Substitutions in a nanobody designed against a viral DUF7336 protein

The target was a DUF7336 domain-containing protein from a viral metagenome, possibly a single domain of it: MAMVYLLVTGEYSDYSVKGVCSTKERAEALVKEYCELRVEEMELNGIPCPPKGYHCFCVGMRLSSGVVDYHERCDRGETPEFDVGPNRIVWTGFARDTRHAIKITNEKRIQELARRDLQGADKLEHF

The starting nanobody, numbered sequentially along its chain, was: EVQLVESGGGLVQAGGSLRLSCVASGITSGLYNVAWYRQPPGNERDWVATIKGRRKHYADSVKGRFTVSRDNAKNTLYLQMNSLEPEDTATYYCWDNRRKIWGQGTLVTVSS

Predicted structure:
């Protein structure tokens, strides 16, 4: 697995890549010389391509009720991810459309509820 | 150890503004995936806004009125609250999703 090391500054609209290093040691040496820089690791060619007919979606969902509190199409290189918050989840991944993305997110919600409360869990058999 | 401390809450009249801060101490890698939650009196803790990397997301009830932001040089998460309404009355908490920790909360009271 080939890694590259980005030298970056700023956040959001001010985010800027100032250079790329092939080794961590070189990147860390430069950060010592330029205090506004920081190192971000990145797998070379590591951004996954969605399957044909799929797009990247991000869905936020309340754990207890399954109510979707936001969804959007992610157009800018978001990687598949599943974030578990205290009472909500966020799923980012590939789906055919919004309904498919919400279905996948709900499946993840049900799995997380089962993991948290094995004693009270329905085992999802009535679902 | 890592701690989150909220501040900036208080009493404000409807239509007013407040800016909440959440300062993280004891961290070495900055704030990446952090959020604001609020707990209205007698209710469950509800999600308000998230900042993850460069993305910001807001609950529908606060869109257009609240803005989340972050200053990684100060390890601080902010919530700018404008056009406050009485239903915004709650204890506001910051949450670090990577570290799975809450702050202690700061009370916001919006009077009519």
């Amino acid at each position: 697995m080939a890694m590259v090391y980005l030298l970056v500054t700023g956040e959001y609209s001010d985010y800027s890549v100032k250079g790329v290093c092939s080794t961590k040691e070189r990147a860390e040496a430069l950060v010592k010389e330029y205090c506004e820089l920081r190192v971000e690791e990145m797998e070379l060619n590591g951004i996954p391509c969605p399957p044909k007919g799929y797009h990247c979606f991000c869905v936020g969902m309340r754990l207890s009720s399954g109510v979707v509190d936001y969804h959007e199409r992610c157009d800018r290189g978001e990687t598949p991810e599943f974030d578990v918050g205290p009472n909500r989840i966020v799923w980012t991944g590939f789906a055919r459309d919004t309904r498919h993305a919400i279905k996948i997110t709900n499946e993840k919600r049900i799995q997380e509820l089962a993991r948290r409360d094995l004693q009270g869990a329905d085992k999802l058999e009535h679902f | 150890e890592v701690q989150l401390v909220e501040s900036g809450g208080g009493l404000v009249q409807a239509g007013g503004s407040l800016r909440l801060s959440c300062v993280a101490s004891g961290i070495t890698s900055g704030l990446y995936n952090v959020a604001w939650y609020r707990q209205p009196p007698g209710n469950e803790r509800d999600w308000v806004a998230t900042i993850k990397g460069r993305r910001k997301h807001y609950a529908d009830s606060v869109k257009g009125r609240f803005t989340v932001s972050r200053d990684n040089a100060k390890n601080t998460l902010y919530l700018q609250m404008n056009s406050l309404e009485p239903e915004d009355t709650a204890t506001y908490y910051c949450w670090d999703n990577r570290r799975k920790i809450w702050g202690q909360g700061t009370l916001v009271t919006v009077s009519s």

All structures and effects described here are predictions from a model, and none has been checked by experiment.

The first variant carried His57→Phe in the nanobody's CDR2. The histidine had rested against the target's Tyr70 and formed hydrogen bonds with Tyr70 and Glu72. The substitution was predicted to improve binding, and this variant became the working design. Phenylalanine gave up the hydrogen bonds but stayed against Tyr70, while the pose shifted and the nanobody's framework Glu44 gained a salt bridge to the target's Arg62. The histidine's polar contacts were apparently dispensable, and the benefit may have come as much from the new pose as from the new ring.

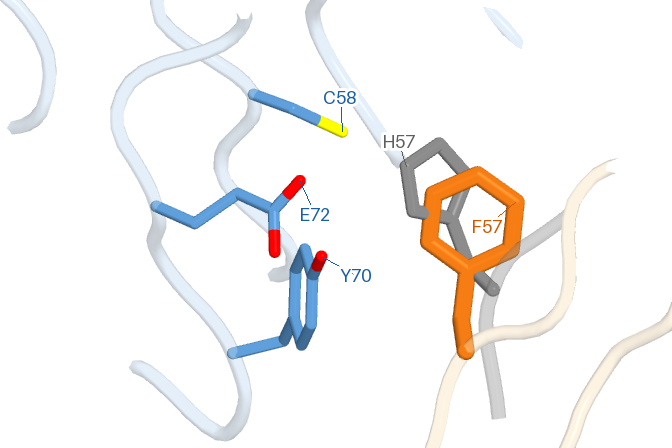
His57→Phe is shown beside the target's Cys58, Tyr70 and Glu72, with the old side chain in gray, the new one in orange and target residues in blue. Each close-up shows one of several predicted models, with close polar atoms joined by dashes; the text follows the consensus of the predictions, so the two can differ.

Asn97→Thr altered a CDR3 residue that only grazed the target's stretch from Asp83 to Pro86. The calculation strongly disfavored it, and no reliable bound arrangement emerged. Such light contacts did not explain so large an effect. Threonine is shorter than asparagine and branches next to the backbone, so it may have disturbed the shape of CDR3 or its fit against this stretch.

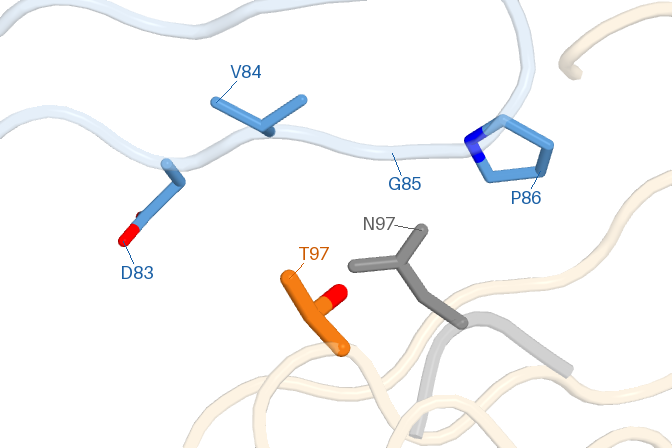
Asn97→Thr is shown with the target's Asp83, Val84, Gly85 and Pro86.

In CDR2, Tyr58→Leu replaced a residue that made only glancing contact with the target's Tyr70. Predicted binding was essentially unchanged, and the working design kept its tyrosine. Leucine brushed Tyr70 just as lightly, suggesting that neither the ring nor the hydroxyl at this position contributed much to the interface.

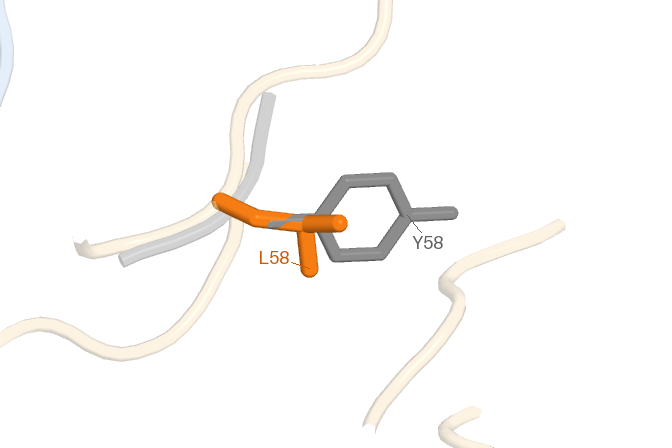
Tyr58→Leu is shown with no target residue near enough to be drawn.

The next variant combined Gly53→Trp in CDR2 with Asn97→Gly in CDR3. In the working design, Gly53 had no consistent contact with the target, and Asn97 lay lightly against target residues Asp83 to Pro86. The pair was predicted to impair binding severely, leaving the nanobody without a dependable pose. Tryptophan could have crowded a site that previously held no side chain, while glycine removed the amide at position 97 and may have loosened the loop. The effect could not be assigned to either substitution alone.

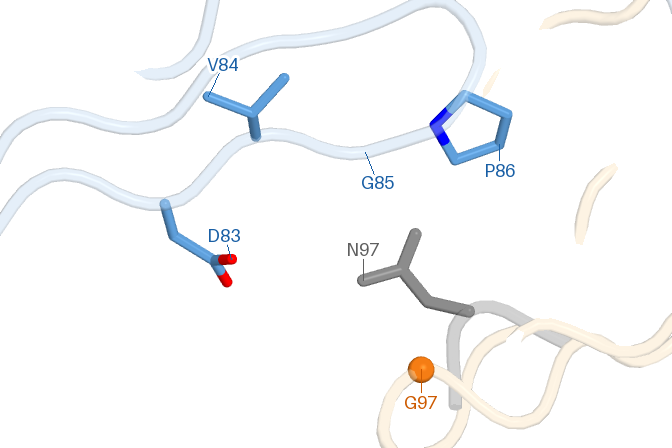
Asn97→Gly is shown next to the target's Asp83, Val84, Gly85 and Pro86.

Lys100→Arg kept the positive charge of a CDR3 residue that donated a hydrogen bond to the backbone of the target's Val84. The calculation favored this variant, which became the working design. Arginine bonded to the backbone of both Val84 and Gly85. Its broad guanidinium group can donate hydrogen bonds to neighboring carbonyls at once, which probably outweighed the cost of lying near the target's positively charged Arg116.

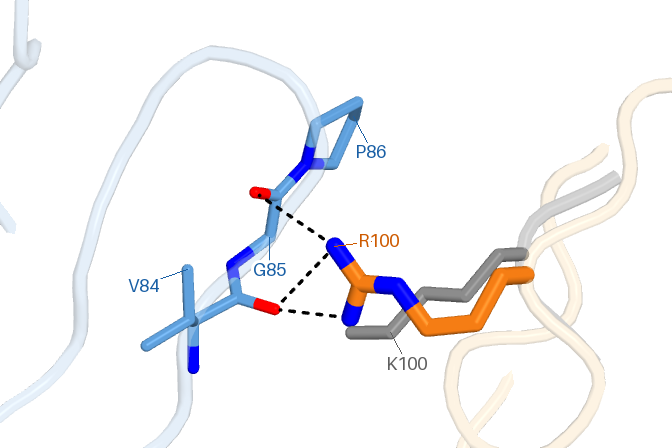
Lys100→Arg is shown with the target's Val84, Gly85 and Pro86.

Lys52→Leu in CDR2 was then paired with Arg100→Lys in CDR3. Lys52 had formed salt bridges with the target's Glu81 and Asp83, and Arg100 had held the backbone of Val84 and Gly85. This combination was heavily disfavored by the calculation and yielded no trustworthy pose. Because restoring Lys100 recreated the previous working design except for Leu52, the loss of the pose pointed to position 52. Leucine could not pair with the acidic side chains there and probably left their charges without a partner.

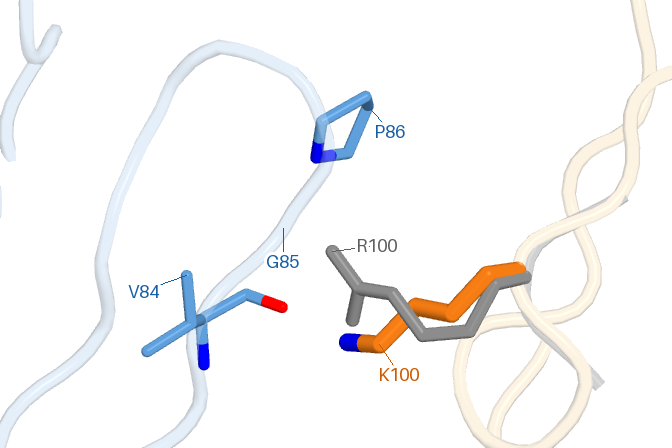
Arg100→Lys is shown near the target's Val84, Gly85 and Pro86, with the variant superimposed on the earlier design's pose.

Another variant brought together Phe57→Gln and Ala59→Pro, both in CDR2. Phe57 had lain against the target's Tyr70, and Ala59 had only skimmed Asp69. Together the substitutions were predicted to improve binding, and both entered the working design. Gln57 still leaned on Tyr70, and Pro59 remained at the fringe of Asp69. Elsewhere, new salt bridges joined the nanobody's Arg55 to the target's Glu81 and its Arg100 to Glu125. Proline restricts the backbone and glutamine is more flexible than a ring, so the pair may have let the nanobody settle more favorably, though their separate contributions remained unknown. An aromatic residue was evidently not required at position 57.

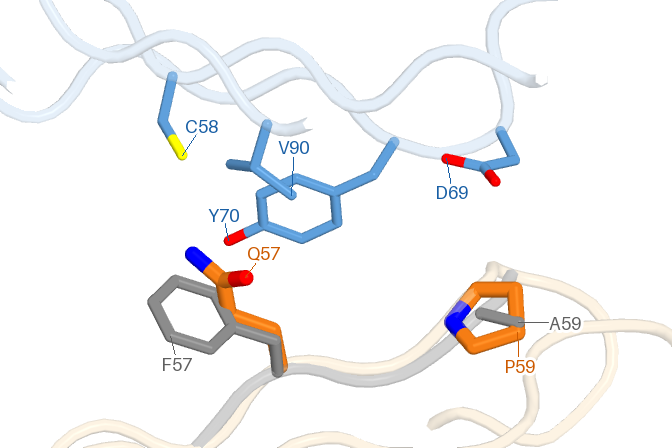
Phe57→Gln and Ala59→Pro are shown with the target's Cys58, Asp69, Tyr70 and Val90, with the old binder superimposed on the new pose.

Trp95→Lys changed the CDR3 residue that lay against the target's Pro86. A large loss of binding was predicted, and the model could no longer place the nanobody with confidence. Proline rings sit well on aromatic faces, and the flexible, charged lysine probably offered no equivalent surface for this target loop.

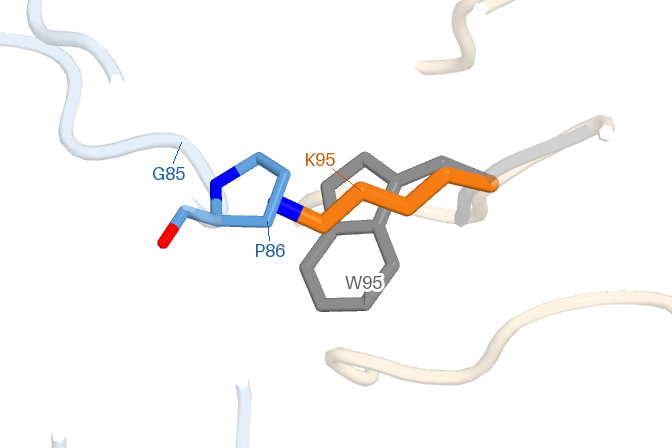
Trp95→Lys is shown by the target's Gly85 and Pro86, with the variant overlaid on the earlier design's pose.

In CDR1, Asn33→Phe replaced a side chain that was hydrogen bonded to the target's Asp83. The calculation showed no clear preference, so Asn33 stayed. Phenylalanine made nonpolar contact with Asp83 instead, and a hydrogen bond that the nanobody's Asn97 made to Asp83 in the working design also disappeared. The added contact surface may have roughly offset the lost polar interactions.

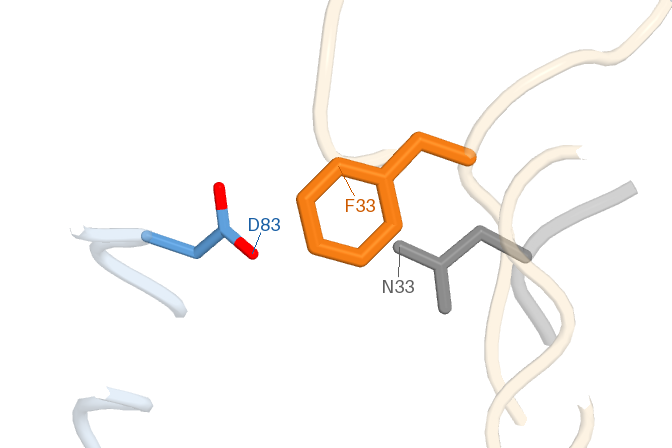
Asn33→Phe is shown with the target's Asp83.

Ser29→Met, also in CDR1, lengthened a residue that had just reached the target's Ser13 and Asp14. The predicted effect on binding was negligible, and the substitution was not kept. Methionine found no lasting contact with the target. A larger hydrophobic side chain probably had little to gain beside this polar loop at the edge of the interface.

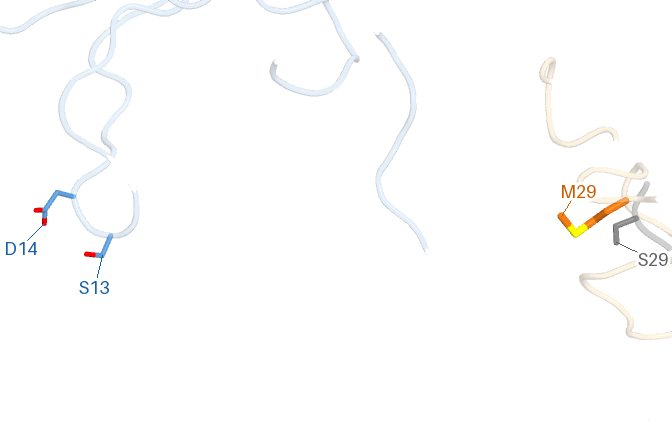
Ser29→Met is shown near the target's Ser13 and Asp14.

Arg99→Tyr exchanged a CDR3 residue that had no stable contact with the target. This variant was about level with the working design in the calculation and was set aside. Tyrosine did not engage the target either, and the nanobody's framework Arg45 lost its contact with the target's Phe127 at no evident cost. Position 99 seemed to contribute little directly, even though it lay in the same loop as much more sensitive residues.

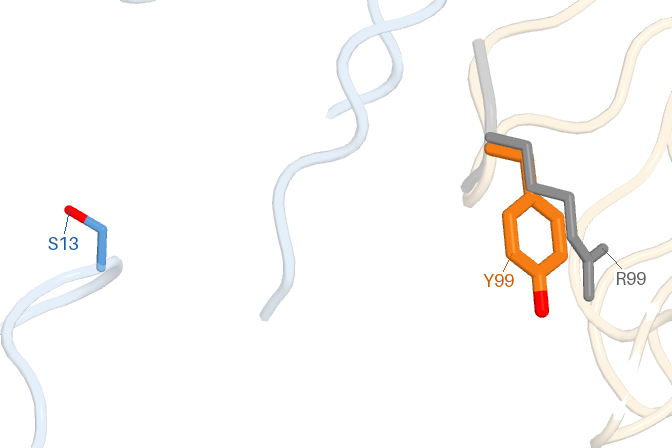
Arg99→Tyr is shown with the target's Ser13.

With Trp95→Met, the CDR3 tryptophan resting on the target's Pro86 gave way to an uncharged, flexible side chain. The substitution was predicted to impair binding greatly, and no credible pose remained. Since methionine fared much like lysine, the added charge was unlikely to be the whole explanation for the earlier result. Both lacked the broad, flat indole ring, which probably supported Pro86 and may also have braced the base of CDR3.

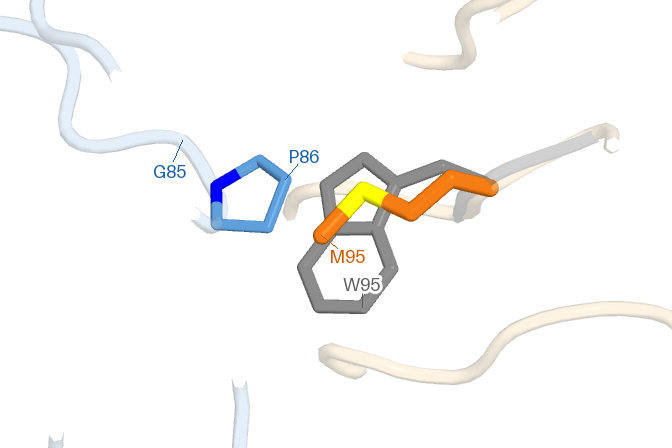
Trp95→Met is shown by the target's Gly85 and Pro86, with the variant placed on the earlier design's pose.

Arg98→His shortened a CDR3 side chain that lay against the target's Tyr12. Binding was predicted to stay about the same, and the working design retained arginine. Histidine made no persistent contact with the target, and the contact between the nanobody's Arg45 and the target's Phe127 was again lost. Both interactions therefore appeared to be peripheral: a contact visible in a model need not contribute much.

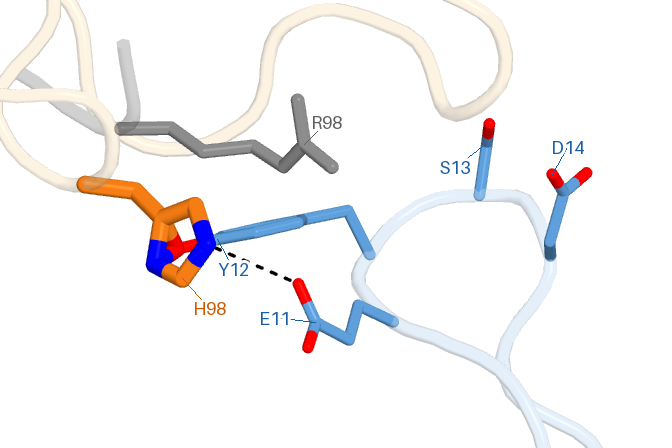
Arg98→His is shown alongside the target's Glu11, Tyr12, Ser13 and Asp14.

Arg100→Asn put a short, neutral amide into CDR3. Although close to the target's Arg116, the arginine had bonded to the backbone of Val84 and Gly85 and lain against Glu125, with which it formed a salt bridge. The calculation disfavored the substitution. Asn100 had no sustained contact with the target, and the nanobody's Asn97 also lost its hydrogen bonds to Asp83 and the Val84 backbone. Any relief of repulsion from Arg116 was apparently too small to compensate. Reach and positive charge seemed to matter here, in keeping with lysine reaching Val84 and arginine extending the bonding to Gly85.

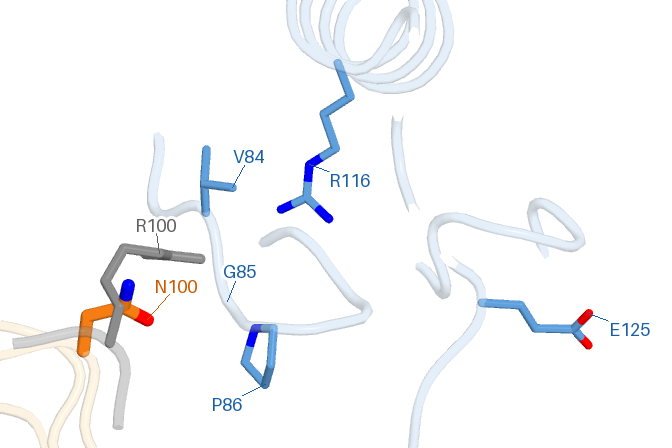
Arg100→Asn is shown with the target's Val84, Gly85, Pro86, Arg116 and Glu125.

Asn97→Trp placed a bulky ring at the CDR3 position that, in the working design, was hydrogen bonded to the target's Asp83 and the backbone of Val84. It was predicted to impair binding sharply, and the model gave no convincing placement for the nanobody. Tryptophan could not reproduce the amide's hydrogen bonding geometry and was probably too large for the space beside this stretch of the target.

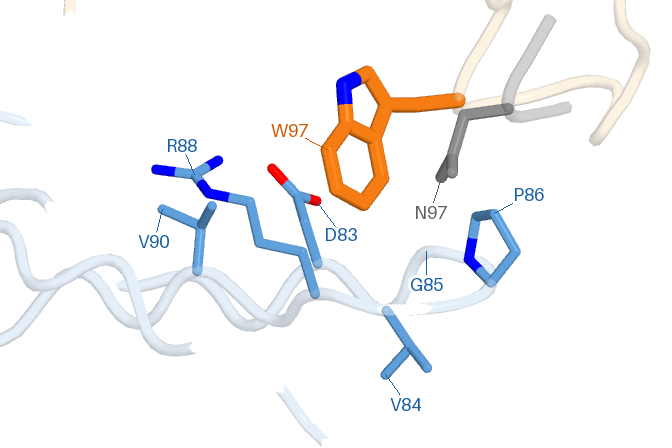
Asn97→Trp is shown among the target's Asp83, Val84, Gly85, Pro86, Arg88 and Val90.

Asn97→Met introduced a slimmer, more flexible side chain in place of the same amide, the partner of the target's Asp83 and Val84. This variant was also strongly disfavored by the calculation and had no reliable pose. Threonine, tryptophan and methionine differ widely in size and polarity, yet each had this effect, as did the double variant containing glycine. The position most likely depended on asparagine's particular combination of compact shape and hydrogen bonding groups.

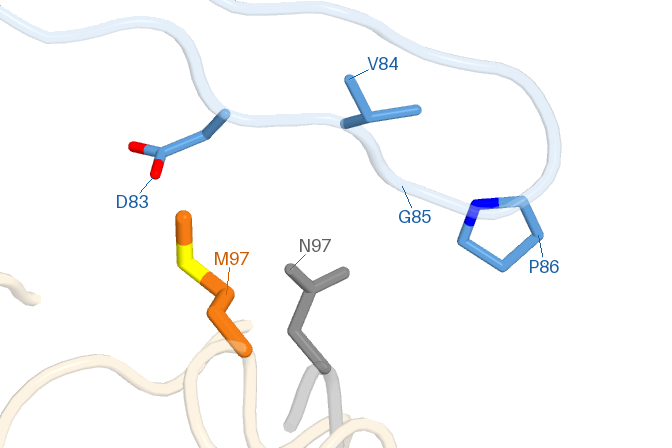
Asn97→Met is shown with the target's Asp83, Val84, Gly85 and Pro86.

The best design overall was the working design carrying His57→Gln, Ala59→Pro and Lys100→Arg relative to the start. It was strongly favored over the starting nanobody by the calculation, although its predicted interface was only moderately confident.

Its sequence was: EVQLVESGGGLVQAGGSLRLSCVASGITSGLYNVAWYRQPPGNERDWVATIKGRRKQYPDSVKGRFTVSRDNAKNTLYLQMNSLEPEDTATYYCWDNRRRIWGQGTLVTVSS

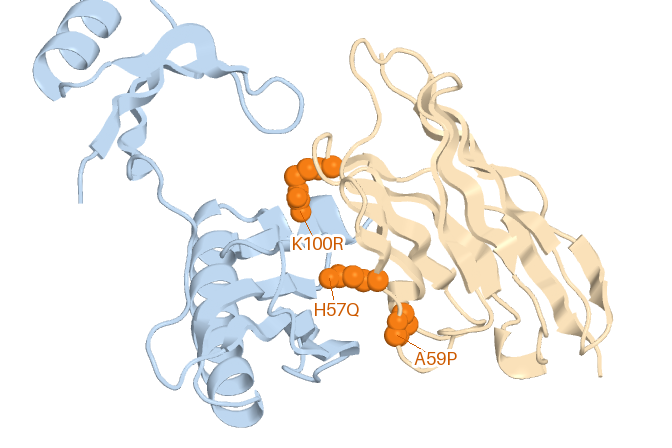
The final complex is shown with the target in pale blue, the nanobody in pale orange and the side chains that differ from the start as orange spheres.

Taken together, the predictions favored a nanobody that closely complemented the target's segment from Glu81 to Pro86. They favored a positive side chain at position 52, as in Lys52, facing Glu81 and Asp83; the large aromatic Trp95 against Pro86; and the small amide of Asn97 beside Asp83 and Val84. At position 100 they preferred arginine, a long, positively charged hydrogen bond donor able to reach the Val84 and Gly85 backbone as well as Glu125. In CDR2, Gln57 against the target's Tyr70 was favored in combination with Pro59.

Around this core, the nanobody's Tyr37, Trp47 and Trp102 supplied aromatic surfaces, Glu44 and Asp46 paired with the target's Arg62, and Arg55 paired with Glu78 and Glu81, although none of these nanobody residues was varied. Nanobody positions 29, 33, 58, 98 and 99 tolerated the substitutions tried without a predicted gain. The predictions argued against replacing Lys52 with a nonpolar residue, removing the ring of Trp95, exchanging Asn97 or putting a short, neutral side chain at position 100.